The target was a PucR family transcriptional regulator from Priestia megaterium.

Target sequence: MLLRQSAGFQENHDLLYHYEKLKEYDKKKELIETLTVYIEENGEGSTAAKKLFIHRNTLSYRLDRIQSITGKDPRKVKDLLELYVALLLSKIS

Starting minibinder sequence: DSSERQKIIKLFRKFLEEAIEFADKYSAAIAKEIINALYGILVRVFRDDDDIIDIDELEEALKEILKELLERAKQQ

Structure prediction before any mutation:
Amino acid sequence: MLLRQSAGFQENHDLLYHYEKLKEYDKKKELIETLTVYIEENGEGSTAAKKLFIHRNTLSYRLDRIQSITGKDPRKVKDLLELYVALLLSKIS
Amino acid sequence: DSSERQKIIKLFRKFLEEAIEFADKYSAAIAKEIINALYGILVRVFRDDDDIIDIDELEEALKEILKELLERAKQQ
Repeated sequence: MLLRQSAGFQENHDLLYHYEKLKEYDKKKELIETLTVYIEENGEGSTAAKKLFIHRNTLSYRLDRIQSITGKDPRKVKDLLELYVALLLSKIS
Repeated sequence: DSSERQKIIKLFRKFLEEAIEFADKYSAAIAKEIINALYGILVRVFRDDDDIIDIDELEEALKEILKELLERAKQQ
């Protein structure tokens, strides 16, 4: 029955739209790089900031900007993984 | 718990990344199906609150979906 659950598809469609807006807004790819590294570090802020060579306050600011544009808070597990789903789907298309 | 949070993220990443590898080799359409099914599990796991199912049970559910979708893909 797991394959019949389609609620995620509707939310995924809206999320992909907002993720594409993030990509267009983020011309220097600063926010996309930040999101990518944050995911690579499994949502651990101190290691992500270190890998990006930025202060934790700068990381927090960038995550706030991602949230403002996408409506998803990367600090929450569900939201971070939703952003990752959108990122992967945009790469496949 | 910070440790449990990271384990859940790692677990979902594992299966999502396996789906993207499938897209690169075989079928983008089926990879999208797999990613959407995994997203469906994600939505159910975090539906209302902080009730988190057993991580081992979550892993088994993710494996079952991936296996089922890959079998369907091979039949095409």

All structures and outcomes described here were computed predictions, and none was tested experimentally.

## Step 1: I9V + L42P

Binder Ile9, in helix 1, lay against target Asn42 and Val77, and binder Leu42, in helix 2, against target Leu81 and Glu82. Mutating both gave a large predicted loss, and the starting design was retained. The variant could not be placed reliably on the target, possibly because proline disrupted helix 2.

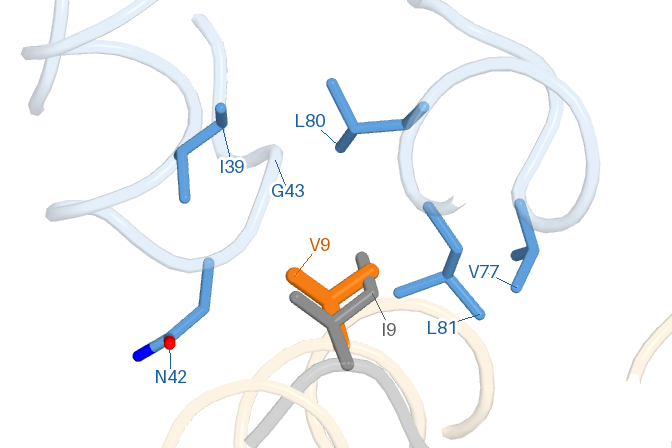
Close-up of I9V, with the old side chain in gray, the new one in orange and target residues, including Asn42 and Val77, in blue. Only one of the repeated predictions is pictured each time, with dashes for its possible hydrogen bonds; the discussion ignores those that don't recur across predictions.

## Step 2: N36A + V43A

Binder Asn36 formed a hydrogen bond to target Asn12, while binder Val43 only grazed target Lys78. With two alanines, the modelled interaction became much weaker. Both made only marginal contact, suggesting that a methyl group was too small at one or both sites.

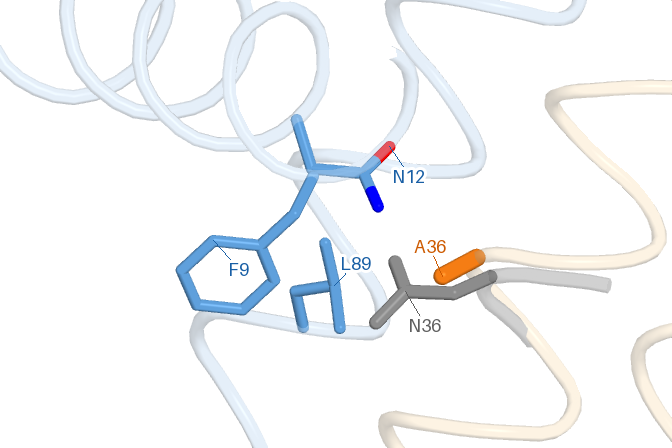
N36A beside target Phe9, Asn12 and Leu89.

## Step 3: K10Q + F46W

Binder Lys10 rested on target Asn42, and binder Phe46 on target Val77 and Lys78. The calculation strongly disfavored this pair of mutations. Glutamine and tryptophan kept the same partners, so the contacts did not explain the result.

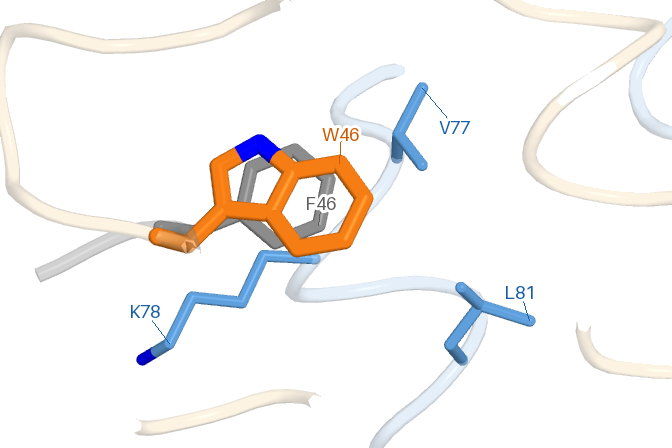
F46W with target Val77, Lys78 and Leu81.

## Step 4: R13T + F46M

Binder Arg13 lay along target Ile39 and Tyr84 and hydrogen-bonded to Asn42, while binder Phe46 covered target Val77 and Lys78. Replacing them was predicted to impair binding severely. Methionine kept both partners, but threonine reached only Tyr84. Binder Ile9 gained target Leu80, and binder Leu42 lost target Glu82. Losing arginine's long, polar side chain may have contributed.

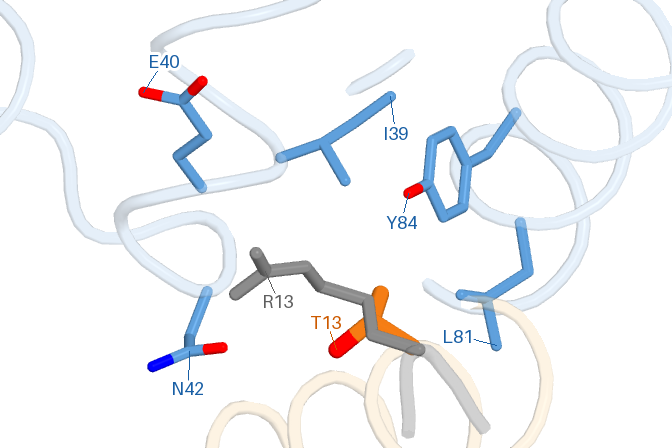
R13T near target Ile39, Asn42 and Tyr84.

## Step 5: R13Q + F46V

The same binder residues were mutated again: Arg13, which met target Ile39, Asn42 and Tyr84, and Phe46, which met target Val77 and Lys78. A large predicted loss followed. Glutamine preserved the packing but not the Asn42 hydrogen bond, valine touched only Lys78, and binder Glu17 stopped packing against target Tyr84. Either shorter side chain could have been responsible.

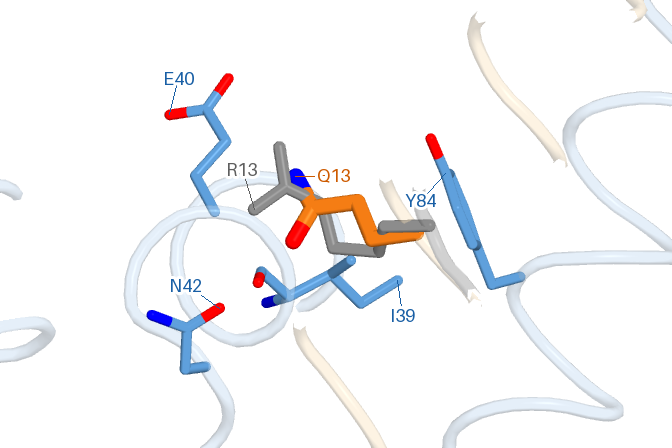
R13Q among target Ile39, Glu40, Asn42 and Tyr84.

## Step 6: E17F + R44I

Binder Glu17 leaned on target Tyr84 and hydrogen-bonded to it, whereas binder Arg44 had no persistent partner. The modelled interaction weakened sharply. Neither new residue engaged the target steadily, although binder Lys32 picked up target Ser93. Phenylalanine cannot replace a carboxylate's bond to a tyrosine hydroxyl, a plausible part of the cost.

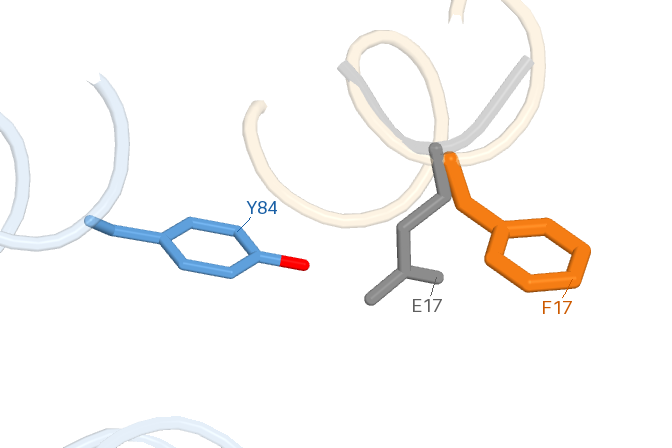
E17F next to target Tyr84.

## Step 7: R5V + V43D

Binder Arg5 hydrogen-bonded to target Tyr38 and the backbone of Gly43 and Arg75, and sat against Gly43 and Val77. Binder Val43 brushed target Lys78. The mutations were heavily disfavored by the calculation. The new valine kept only Val77, while the aspartate formed a salt bridge with Lys78 but approached the like charge of target Glu11. Binder Ile9 and Glu17 lost their packing against target Val77 and Tyr84, respectively. The missing hydrogen bonds and the repulsion probably outweighed the salt bridge.

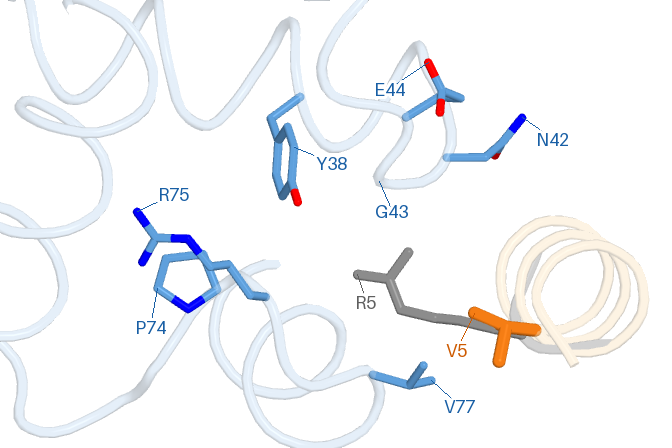
R5V with target Tyr38, Gly43, Arg75 and Val77.

## Step 8: A28R + N36D

Binder Ala28 scarcely reached target Ile92, and binder Asn36 hydrogen-bonded to target Asn12. This step produced a predicted loss. Arginine remained peripheral, aspartate held no lasting contact, and binder Lys32 came away from target Leu89. A negative charge may have been a poor match near target Phe9 and Leu89.

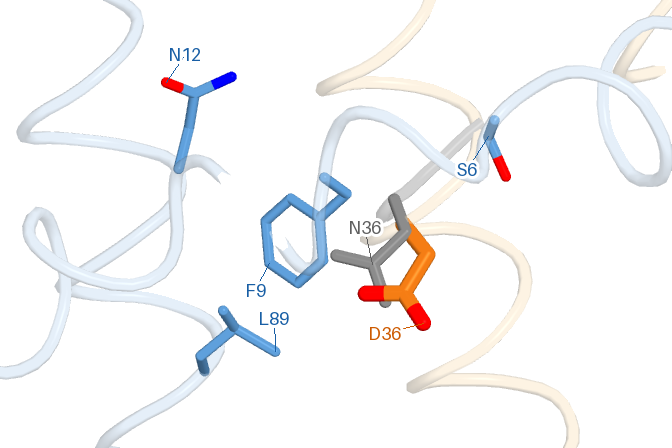
N36D near target Phe9, Asn12 and Leu89.

## Step 9: R13L + N36Q

Both original binder residues made hydrogen bonds: Asn36 to target Asn12, and Arg13 to target Asn42, alongside its packing against Ile39 and Tyr84. Their replacement was predicted to impair binding greatly. No reliable arrangement of the complex emerged, so new contacts could not be assessed, though leucine has no polar group to stand in for arginine's.

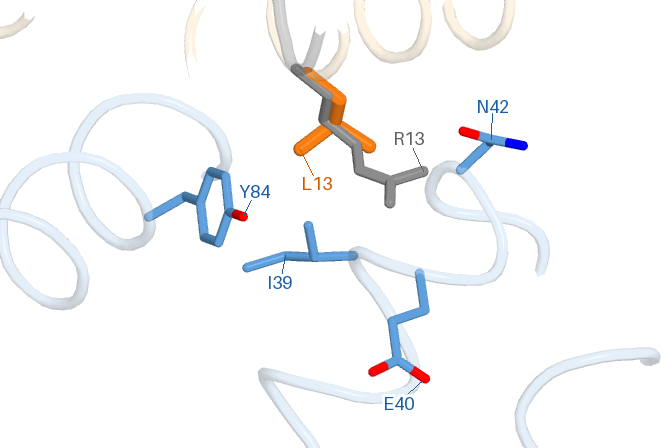
R13L alongside target Ile39, Asn42 and Tyr84.

## Step 10: K32V + L42A

Binder Lys32 contacted target Leu89 and Ile92, and binder Leu42 contacted target Leu81 and Glu82. The result was a much weaker modelled interaction. Valine retained both partners, but alanine hardly reached Leu81, which suggested a gap in the hydrophobic packing. Binder Ile9 gained target Leu80, while binder Gln6 and Glu17 no longer rested on target Asn42 and Tyr84, respectively.

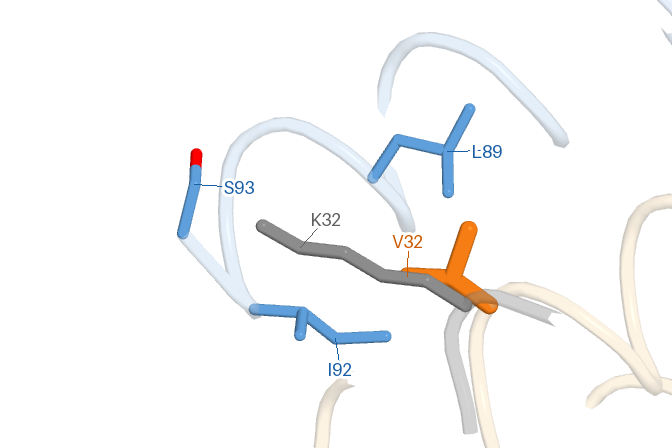
K32V beside target Leu89, Ile92 and Ser93.

## Step 11: I9Y + F12I

Binder Ile9 sat against target Asn42 and Val77, and binder Phe12 against target Leu81. The predicted loss was large, leaving the starting sequence as the best design so far. The variant's position on the target was uncertain, so crowding by the bulkier tyrosine remained only a conjecture.

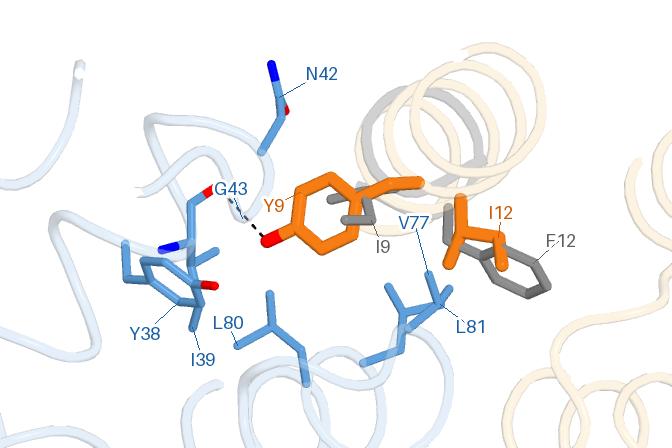
I9Y + F12I with target Asn42, Val77 and Leu81.

## Step 12: N36L + D51N

Binder Asn36 hydrogen-bonded to target Asn12, while Asp51, in a binder loop, had no regular target contact. The calculation favored the pair, and both mutations were carried forward. Leucine packed against Asn12, the new asparagine stayed unengaged, and binder Ile20 lost target Ile92. A sizeable nonpolar side chain may have suited the surface near target Phe9 and Leu89, although its effect was not separated from that of D51N.

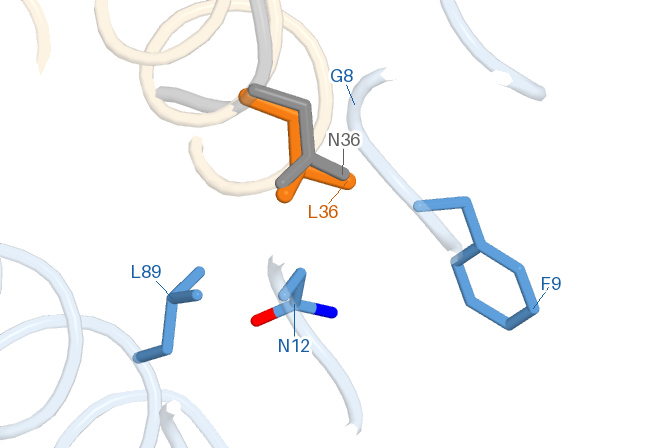
N36L among target Gly8, Phe9, Asn12 and Leu89.

## Step 13: K32E + L36V

In the new best design so far, binder Lys32 lay on target Leu89 and hydrogen-bonded to Ser93, and binder Leu36 met target Asn12. The mutations weakened the modelled interaction. Glutamate only skimmed target Leu89 and Ile92, and valine contacted target Phe9 instead of Asn12. Reduced reach at either site, or the reversed charge, could have accounted for this.

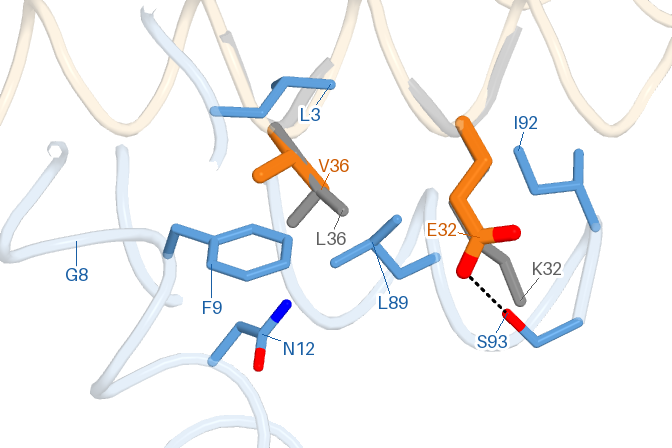
K32E + L36V near target Phe9, Asn12, Leu89 and Ser93.

## Step 14: Q6T + F46Q

Binder Gln6 touched target Glu44, and binder Phe46 spanned target Val77 and Lys78. This combination was predicted to impair binding. Threonine added a hydrogen bond to Glu44, but the new glutamine lost Val77, and binder Leu42 lost target Glu82. Removing an aromatic ring from hydrophobic Val77 perhaps cost more than the new bond returned.

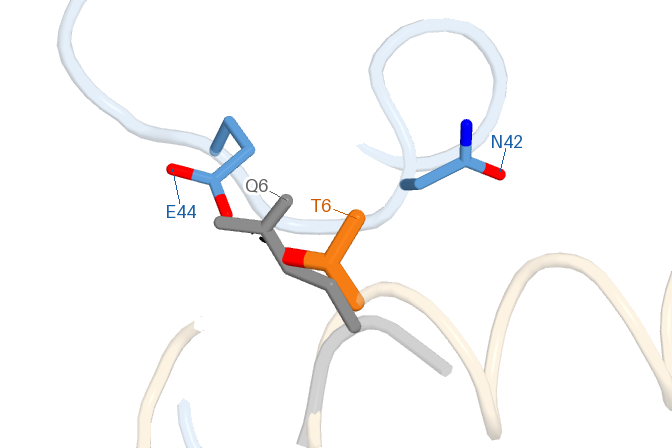
Q6T with target Asn42 and Glu44.

## Step 15: R5Y + R13K

Binder Arg5 hydrogen-bonded to target Tyr38, Gly43 and Arg75 and touched Val77. Binder Arg13 lay across target Ile39, Glu40 and Tyr84, bonding to Asn42 and the Glu40 backbone. Exchanging both arginines brought a predicted loss. Lysine kept those bonds and added one to the Ile39 backbone, but no longer packed against Glu40. Binder Tyr39 gained target Asn12. The new tyrosine kept only Val77, making its missing hydrogen bonds a likely contributor.

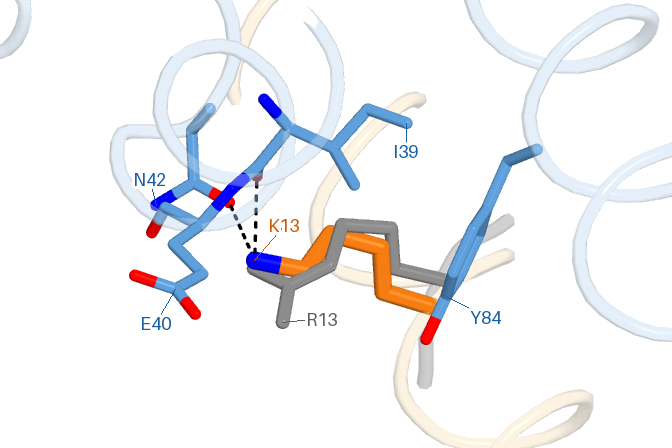
R13K beside target Ile39, Glu40, Asn42 and Tyr84.

## Step 16: A23L + I41L

Neither Ala23 in binder helix 1 nor Ile41 in helix 2 made sustained contact with the target. Changing both to leucine gave a predicted gain, and this variant became the best design so far. Binder Leu23 reached target Ile92, while binder Leu41 remained without a partner. Binder Lys32 and Leu42 lost their packing against target Leu89 and Glu82, respectively. The added hydrophobic contact was a plausible cause, though I41L might have acted within the binder.

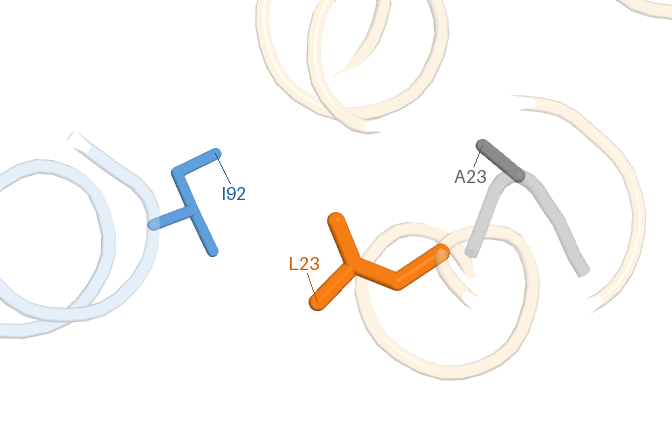
A23L next to target Ile92, with the old binder superimposed on the new pose.

## Step 17: L36N + L42I

Binder Leu36 now made only glancing contact with target Gly8, Asn12 and Leu89, and binder Leu42 rested on target Leu81. The variant was strongly disfavored by the calculation. Asparagine regained the Asn12 hydrogen bond and met target Phe9, isoleucine kept Leu81, and binder Lys32 and Tyr39 gained target Leu89 and Asn12, respectively. These contacts offered no explanation for the loss.

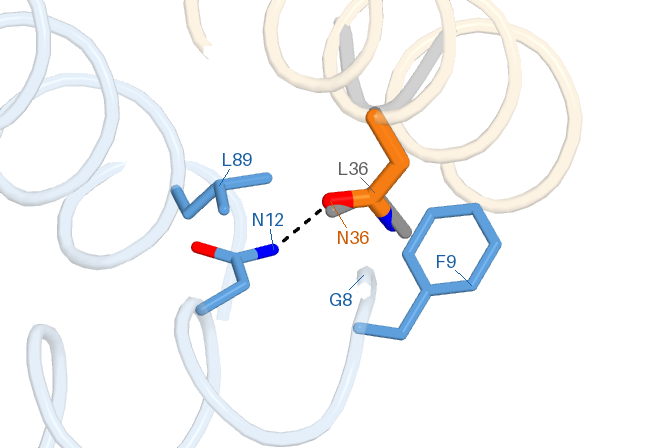
L36N with target Gly8, Phe9, Asn12 and Leu89.

## Step 18: R13K + F15V

Binder Arg13 engaged target Ile39, Glu40, Asn42 and Tyr84, whereas binder Phe15 had no stable target contact. The modelled interaction became far weaker. Lysine hydrogen-bonded to Asn42 and the Ile39 and Glu40 backbone but gave up packing against Glu40. Binder Leu36 and Leu42 gained target Leu89 and Glu82, respectively, and binder Glu17 ceased to lie against target Tyr84. Lysine may have filled the site less well, or F15V may have loosened the binder's own fold.

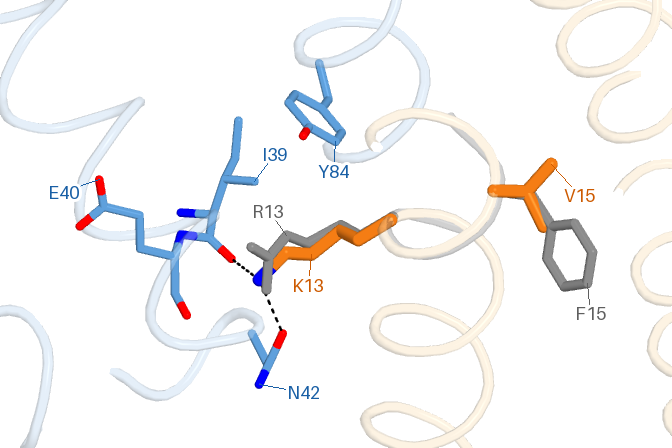
R13K + F15V with target Ile39, Glu40, Asn42 and Tyr84.

## Final design and target preferences

The best design overall came from step 16 and carried A23L + N36L + I41L + D51N. It showed a predicted gain over the start, and its interface was modelled with confidence.

Final sequence: DSSERQKIIKLFRKFLEEAIEFLDKYSAAIAKEIILALYGLLVRVFRDDDNIIDIDELEEALKEILKELLERAKQQ

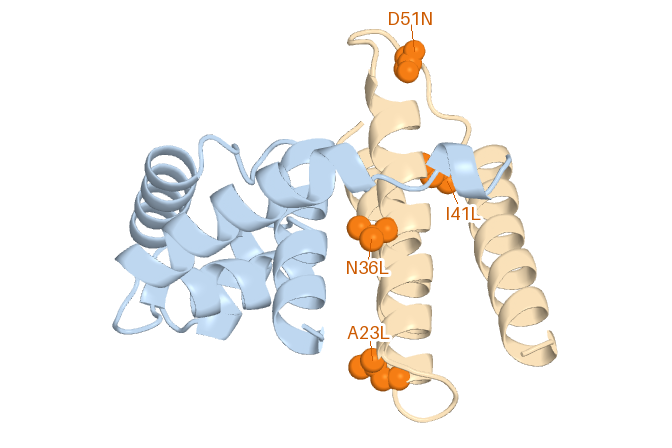
The whole final complex, with the target in pale blue, the binder in pale orange and side chains that differ from the start as orange spheres.

The predictions favored a binder that combined polar anchors with broad hydrophobic coverage, although paired mutations left each position's role an inference. The anchors were binder Arg5, bonding to target Tyr38 and nearby loop backbone; binder Arg13, bonding to target Glu40 and Asn42; binder Glu17, bonding to target Tyr84; and binder Tyr39, bonding to target Glu11 and Glu82. Nonpolar binder residues Ile8, Ile9, Phe12, Leu16, Ile20, Leu23, Ile35, Leu42 and Phe46 covered the target helix from Val77 to Ile92, and leucine was the residue that fared best at binder position 36.

The calculation disfavored variants that replaced either anchoring arginine, even with lysine at position 13, or that altered binder Ile9, Glu17, Leu42 or Phe46. Proline within helix 2 and new acidic residues at binder positions 32, 36 and 43 also accompanied predicted losses, and an extra hydrogen bond or salt bridge did not by itself ensure a predicted gain.